# Side-chain substitutions in a minibinder against a bacterial pyrophosphokinase

A binder that covers nonpolar side chains set among charged and polar ones faces a chemical trade-off: excluding water is favorable around the former but costly around the latter, unless they receive new partners. The site considered here poses this problem. It is formed by helices and loops of bacterial 2-amino-4-hydroxy-6-hydroxymethyldihydropteridine pyrophosphokinase, an enzyme of folate biosynthesis.

Target sequence: MSATTPATPVFLALGSNLGDRAAHLVSARDALGRLPHTTLVASSRVEETLPLDGRDQPRYLNQMVLLETTLTPHQLLDACLAIEHHAGRTRGDDRWASRTLDLDIVYFGDRSVTDDRLTIPHPELPNRDFWQRELAELGAHV

Starting minibinder, 63 residues: MRKLKFFKESLVMNFLKRELGSEERVKQIEEIDVVENKEENSAIIVAFFKDGDDMFFLKEKEQ

Predicted structure:
Amino acid sequence: MSATTPATPVFLALGSNLGDRAAHLVSARDALGRLPHTTLVASSRVEETLPLDGRDQPRYLNQMVLLETTLTPHQLLDACLAIEHHAGRTRGDDRWASRTLDLDIVYFGDRSVTDDRLTIPHPELPNRDFWQRELAELGAHV
Amino acid sequence: MRKLKFFKESLVMNFLKRELGSEERVKQIEEIDVVENKEENSAIIVAFFKDGDDMFFLKEKEQ
Repeated sequence: MSATTPATPVFLALGSNLGDRAAHLVSARDALGRLPHTTLVASSRVEETLPLDGRDQPRYLNQMVLLETTLTPHQLLDACLAIEHHAGRTRGDDRWASRTLDLDIVYFGDRSVTDDRLTIPHPELPNRDFWQRELAELGAHV
Repeated sequence: MRKLKFFKESLVMNFLKRELGSEERVKQIEEIDVVENKEENSAIIVAFFKDGDDMFFLKEKEQ
């Protein structure tokens, strides 16, 4: 007979291919762990992968995390955008910006969402074998 | 603080005062980032200090 709303398990993918990639993942996990209404429960190992467009760019570091949250999918998306913005933008100016950190909601409980801002399960899940490995590590049924 | 689209700045600042519990802490804020969500009448607020940052979730009923 608890009045507390049960938290929803969320699998969220972190990626970085610019700057100090490992530091960006640490900062992202710290930020996710401090989100209101949200707890960081577990993290997969970090994996390094090649960029899709060849080797003009540094390799990605990737990691999946398990969160528990009472935020809605769109509220969590807003939080991810805020975290990405902070990581990618230093006041000033330039090209440190948009690809420093990617946060992607892969699963949000057993819910399906499709609108102009958000698709859950993430549409790239079938195409990203490292996500599938990291999800399996965290015990997700893929 | 970036120009807000639908929350009043005073509402955000009063909310932060309540969440931080201290006008002195509010005065220490160096920057505020707000991600507004009109459909859910909510916002994610990040307050930046010299010694770190804090994140908050604001939810209001429509006026």

Nothing here has been measured at the bench, and both structures and effects on binding are computed predictions. Each variant is made from, and compared with, the parent sequence, meaning the best design up to that point. Substitutions always refer to the binder, which initially meets the target through three strands and a loop.

## 1. Variant E40K

E40K is predicted to weaken binding. In the parent sequence, Glu40 lies in a binder loop, resting against the target's Thr72 and Gln75 and hydrogen bonding to both. Lysine reverses the charge and cannot accept hydrogen bonds, which may explain why this variant has no reliable placement on the target. Glu40 is retained.

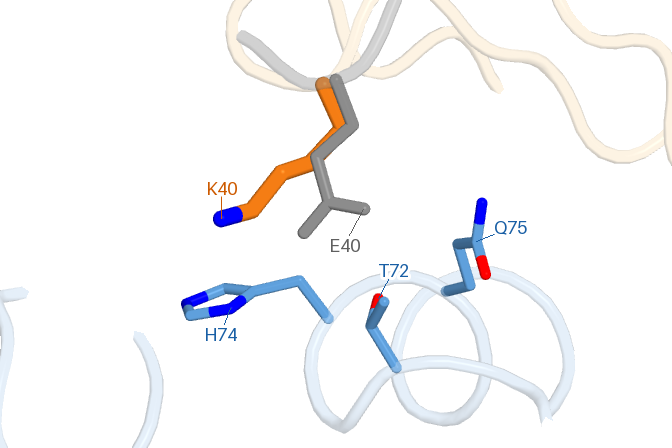
E40K beside target Thr72, His74 and Gln75, with the old side chain in gray, the new one in orange and target residues in blue. Only one of the repeated predictions is pictured each time, with dashes for its possible hydrogen bonds; the description keeps to bonds found in a majority of the models.

## 2. Variant E40M

With E40M, predicted binding is much weaker, and the geometry of the complex is again uncertain. Methionine offers comparable length without a carboxylate. Since neutral and positive replacements both do poorly, the likely common cause is loss of the hydrogen bonds to target Thr72 and Gln75. The parent sequence stands.

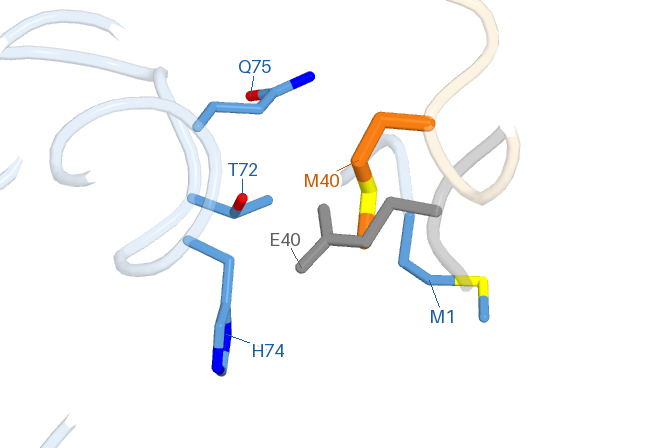
E40M with target Met1, Thr72, His74 and Gln75.

## 3. Variant D53Q

D53Q is predicted to impair binding and is not kept. Asp53, on the binder's third strand, forms a salt bridge and a backbone hydrogen bond with target Arg34. Glutamine is longer and uncharged, so it cannot preserve the ion pair. This is a plausible cause, although the variant's position is too uncertain for new contacts to be described.

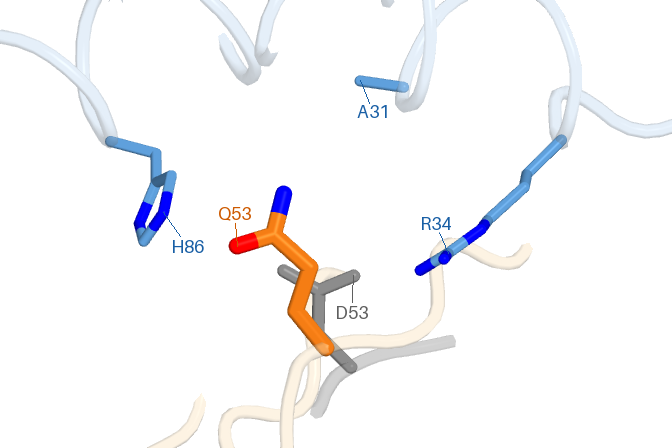
D53Q with target Ala31, Arg34 and His86.

## 4. Variant F57I

With F57I, predicted affinity rises. Phe57, also on the third strand, lies against the target's Pro36, His37, Leu71 and Gln75, and isoleucine keeps all of these except His37. The contacts alone do not explain the gain, though a compact, β-branched residue may suit the strand or fit this patch more easily. The variant becomes the parent sequence.

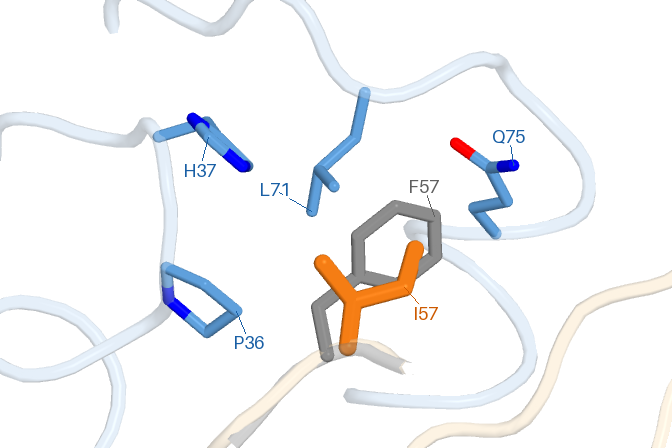
F57I with target Pro36, His37, Leu71 and Gln75.

## 5. Variant L11E, F56Y, I57F

Together, L11E, F56Y and I57F are predicted to strengthen binding greatly. Whereas Phe56 only grazes target Pro36, Tyr56 settles against the nonpolar patch of Ala31, Leu35 and Ile83, and binder Met55 gives up its contacts with Leu35 and Ile83. Position 57, phenylalanine once more, now just brushes Pro36, while binder Leu58 takes over the packing against Pro36 and Gln75. Binder Asp54 gains a backbone hydrogen bond to target Arg34.

The third strand thus appears to shift, with positions 56 and 58 assuming the roles of 55 and 57. Position 11, in the binder's helix, has no persistent target contact before or after. No substitution is tested alone here, so the credit belongs to the combination, which becomes the parent sequence.

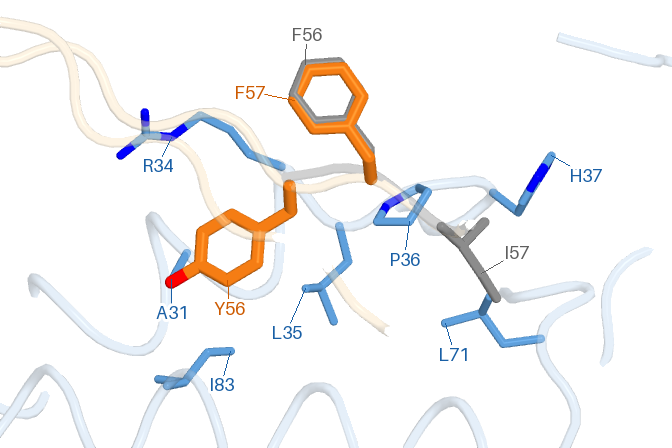
F56Y and I57F with target Ala31, Arg34, Leu35, Pro36, His37, Leu71 and Ile83.

## 6. Variant N37K

N37K is predicted to weaken binding severely. Asn37, on the binder's first strand, sits against target Asp78 and hydrogen bonds to it. Lysine might seem a natural partner for aspartate, yet the variant has no dependable bound arrangement. The short amide probably meets a geometric requirement that a long, flexible amine does not, and Asn37 stays.

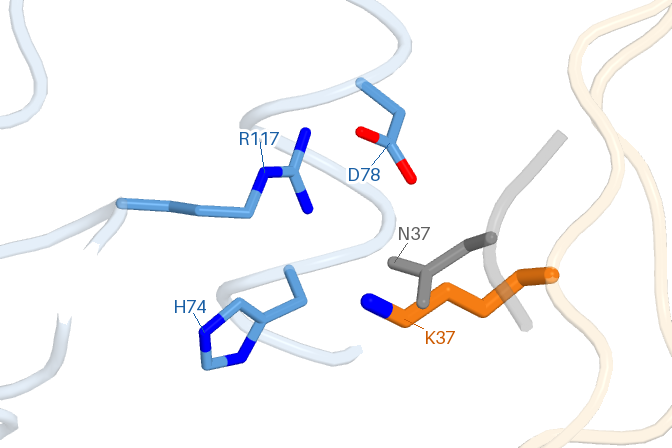
N37K with target His74, Asp78 and Arg117.

## 7. Variant I44R

With I44R, predicted affinity falls sharply. Ile44 projects from the binder's second strand onto target Asp78 and Ala79, whereas the arginine variant cannot be positioned with confidence. Burying a guanidinium group against this helix may cost more than any pairing with Asp78 could repay. The substitution is discarded.

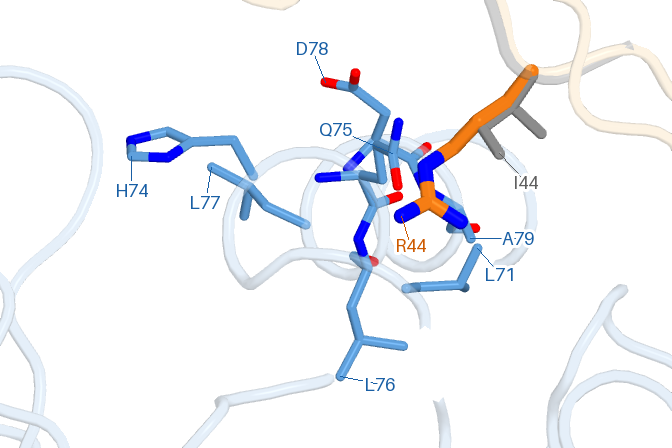
I44R, superimposed on the pose of the parent sequence, with target residues including Leu71, Gln75, Asp78 and Ala79.

## 8. Variant K38E, V46R, Y56I

The combination of K38E, V46R and Y56I is predicted to impair binding. Ile56 touches target Leu35 and Pro36 but lacks the tyrosine's contacts with Ala31 and Ile83. On the second strand, Val46 only skims target Ala82, and Arg46 adds equally marginal contacts with Ala31, Ile83 and His86. Loop position 38 makes no lasting contact in either form. Poorer coverage of the nonpolar patch is a reasonable explanation, but the effects cannot be separated. None of the substitutions is kept.

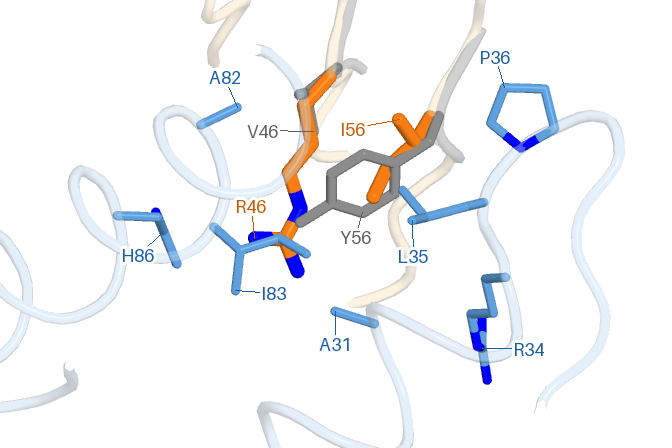
Y56I and V46R with target Ala31, Arg34, Leu35, Pro36, Ala82, Ile83 and His86.

## 9. Variant Y56N

Y56N makes predicted binding much weaker. Of the target residues covered by tyrosine, asparagine reaches only Leu35, and the salt bridge to target Arg34 passes from binder Asp53 to Asp54. A small polar amide is presumably a poor substitute for an aromatic ring over Ala31 and Ile83. The parent sequence keeps Tyr56.

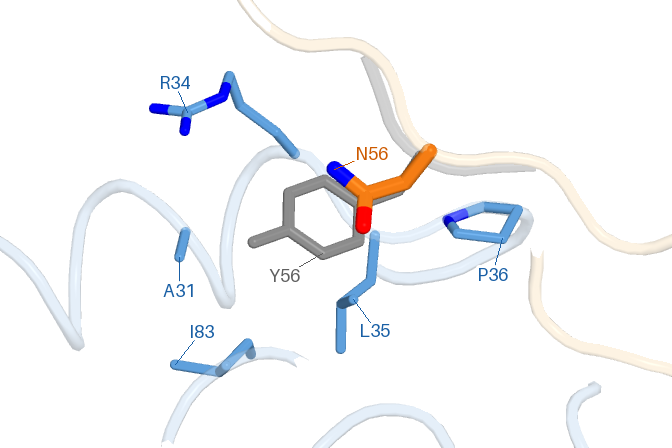
Y56N with target Ala31, Arg34, Leu35, Pro36 and Ile83.

## 10. Variant E40D, N41D, Y56I

When E40D, N41D and Y56I are combined, predicted affinity falls. Glu40, which in this parent sequence leans on target His74, gives way to an aspartate that hydrogen bonds to Thr72. Position 41 has no stable contact either way, and Asp54 replaces Asp53 as the ionic partner of target Arg34. Ile56 again exchanges Ala31 and Ile83 for Pro36. That recurring loss points toward position 56 without isolating it, and the variant is set aside.

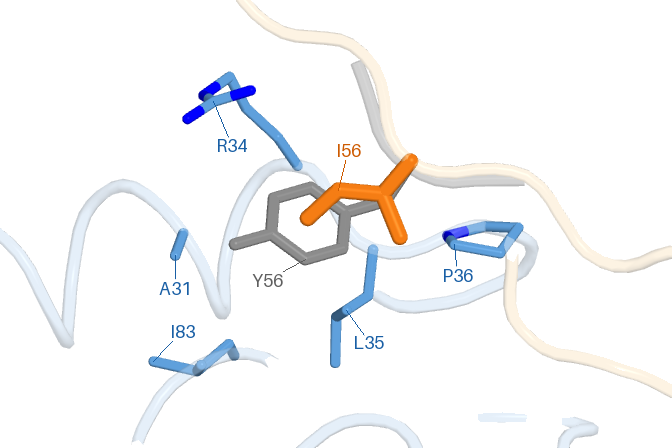
Y56I with target Ala31, Arg34, Leu35, Pro36 and Ile83.

## 11. Variant Y56F, F57E, L58H

Y56F, F57E and L58H are jointly predicted to impair binding greatly. Phe56 preserves the packing against target Ala31, Leu35 and Ile83, and Glu57, like its predecessor, only grazes Pro36. His58 keeps leucine's contacts with Pro36 and Gln75 and adds a hydrogen bond to the latter. Elsewhere, binder Glu31 meets target Arg89, and binder Asp33 and Glu40 hydrogen bond to His85 and Gln75, respectively, while Asp54 loses its backbone bond to Arg34.

These mostly added contacts do not account for the result. Polar residues at 57 and 58 may carry a desolvation cost, or the tyrosine hydroxyl may matter. The parent sequence is unchanged.

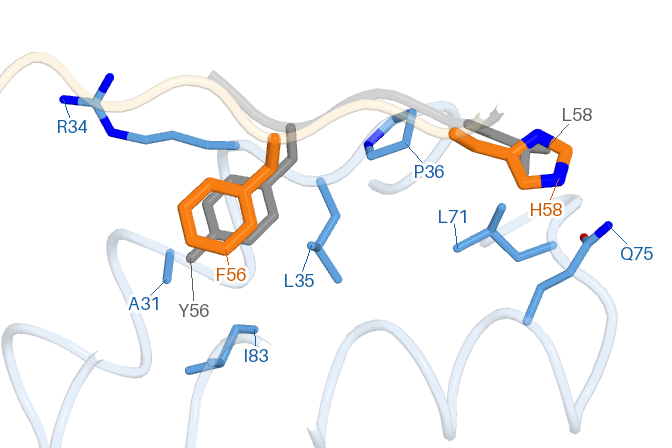
Y56F and L58H with target Ala31, Arg34, Leu35, Pro36, Leu71, Gln75 and Ile83.

## 12. Variant I44W

I44W leaves predicted binding about the same. Tryptophan retains the contacts with target Asp78 and Ala79, extends to Leu35, Pro36, Leu71 and Gln75, and hydrogen bonds to the Gln75 backbone. Binder Asp54 also gains a salt bridge to Arg34. However, binder Tyr56 loses Ala31, and Leu58 loses Pro36 and Gln75, suggesting that the indole gains surface at its neighbors' expense. Ile44 is retained.

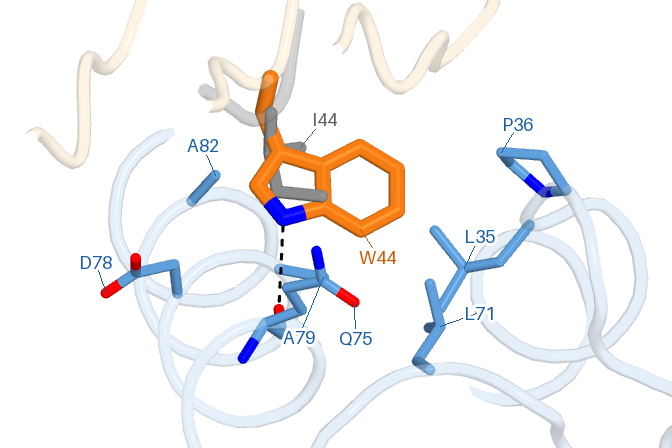
I44W with target Leu35, Pro36, Leu71, Gln75, Asp78, Ala79 and Ala82.

## 13. Variant Y56S

Y56S is predicted to weaken binding and is not adopted. Serine hydrogen bonds to the backbone of target Arg34 but abandons Ala31, Leu35 and Ile83. The penalty is smaller than with the larger asparagine, so size alone cannot order the outcomes at this position. The new hydrogen bond may partly offset the lost packing.

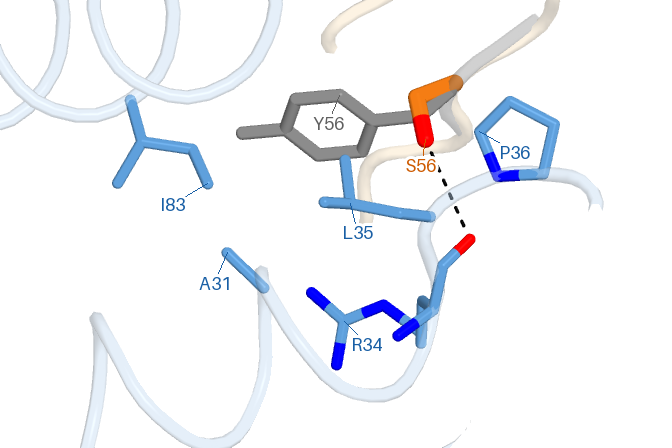
Y56S with target Ala31, Arg34, Leu35, Pro36 and Ile83.

## 14. Variant D54T

D54T is predicted to improve binding. Asp54 makes a backbone hydrogen bond with target Arg34, whereas Thr54 has only slight contact with that residue, so the contacts offer no clear explanation. Threonine favors β-strands and may steady the third strand, or it may relieve repulsion with the binder's adjacent Asp53. This variant becomes the parent sequence.

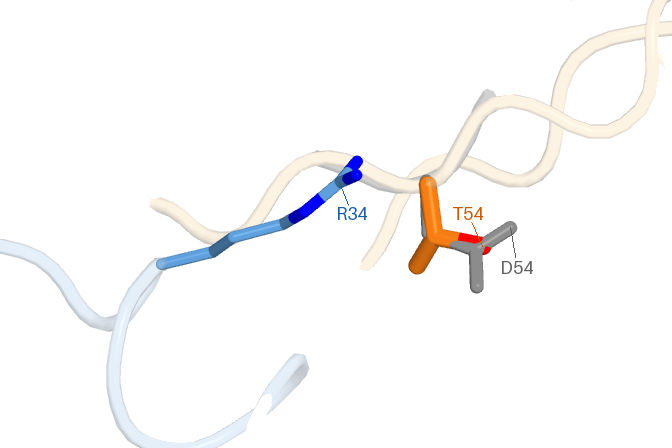
D54T with target Arg34.

## 15. Variant K17R

With K17R, predicted affinity is essentially unchanged. Neither residue at this position in the binder's helix maintains contact with the target, and the positive charge is conserved, both of which are consistent with a neutral result. Lys17 remains.

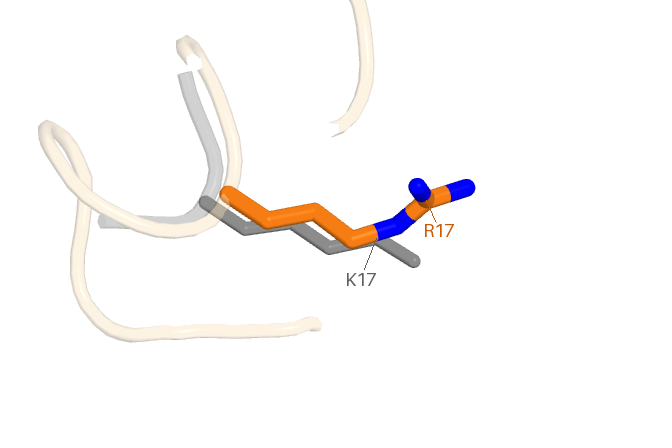
K17R, with no target residue near enough to be drawn.

## 16. Variant E36F, V46L, L58V

For E36F, V46L and L58V together, predicted binding is far weaker, and no trustworthy bound geometry emerges. In the parent sequence, Glu36 and Val46 lightly touch target Asp78 and Ala82, respectively, while Leu58 lies against Pro36, His37 and Gln75. Valine may be too short to span that surface, although added bulk at 36 or 46 could also be responsible. All three substitutions are dropped.

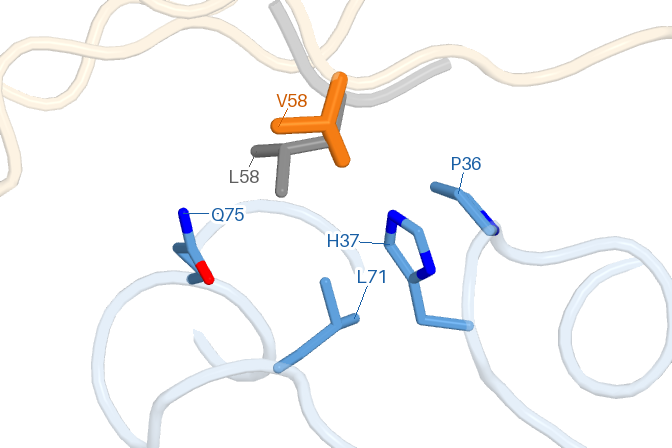
L58V with target Pro36, His37, Leu71 and Gln75.

## 17. Variant K59M

K59M has no appreciable effect on predicted binding. Although it follows Leu58 on the third strand, position 59 makes no sustained target contact as lysine or methionine, so its charge probably matters little to the interface. The substitution is not carried forward.

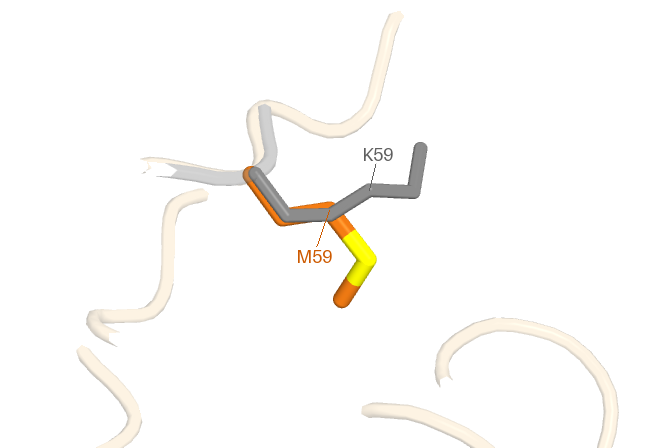
K59M, with no target residue within drawing distance.

## 18. Variant K3E

With K3E, predicted affinity holds roughly level. This binder loop position engages the target with neither side chain, which probably explains why even a charge reversal is tolerated. The parent sequence is retained.

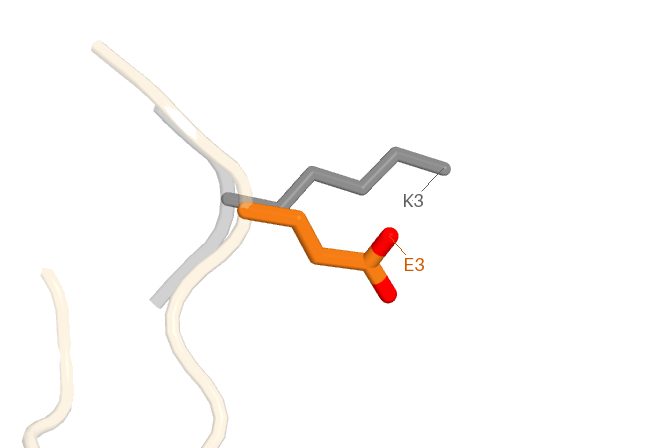
K3E, with no target residue close enough to appear.

## The final design and the preferences of the site

The best design overall is variant 14, which differs from the start by L11E, D54T and F56Y and is predicted to bind far more strongly.

Final sequence: MRKLKFFKESEVMNFLKRELGSEERVKQIEEIDVVENKEENSAIIVAFFKDGDTMYFLKEKEQ

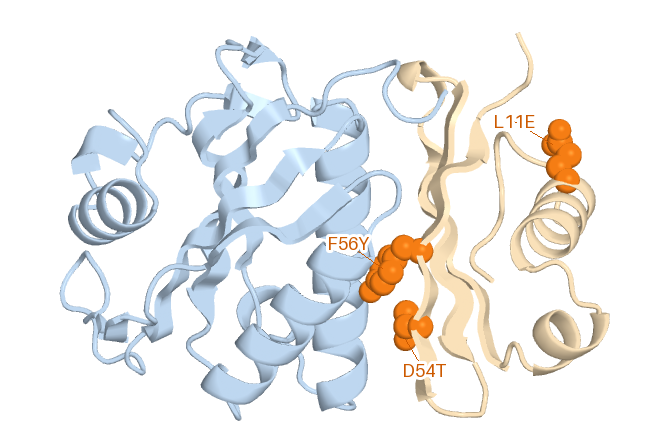
The final complex, with the target in pale blue, the binder in pale orange and side chains that differ from the start as orange spheres.

The predictions favor a binder whose strands cover the target's nonpolar surfaces. Tyrosine is the preferred residue tried at position 56, where it lies across target Ala31, Arg34, Leu35 and Ile83. Leucine at 58 covers Pro36, His37 and Gln75, although its alternatives appear only in combinations. Position 44 calls for a hydrophobic residue against Asp78 and Ala79, with tryptophan offering no advantage over isoleucine. Binder Val35, against Asp78 and Ala82, and Phe48, against His86, extend the packing but are not varied.

Around this center, the predictions favor closely matched polar partners: asparagine at 37 for target Asp78, a carboxylate at 40 for Thr72, and aspartate at 53 for Arg34, with threonine beside it at 54. Binder Glu31 also forms a salt bridge with Arg89, and Ser42 hydrogen bonds to Gln75, though neither is tested. The substitutions to avoid are those that put long cationic side chains at 37, 40 or 44, remove the negative charge at 40 or 53, or place a small polar residue at 56. Additional contacts do not by themselves bring stronger predicted binding.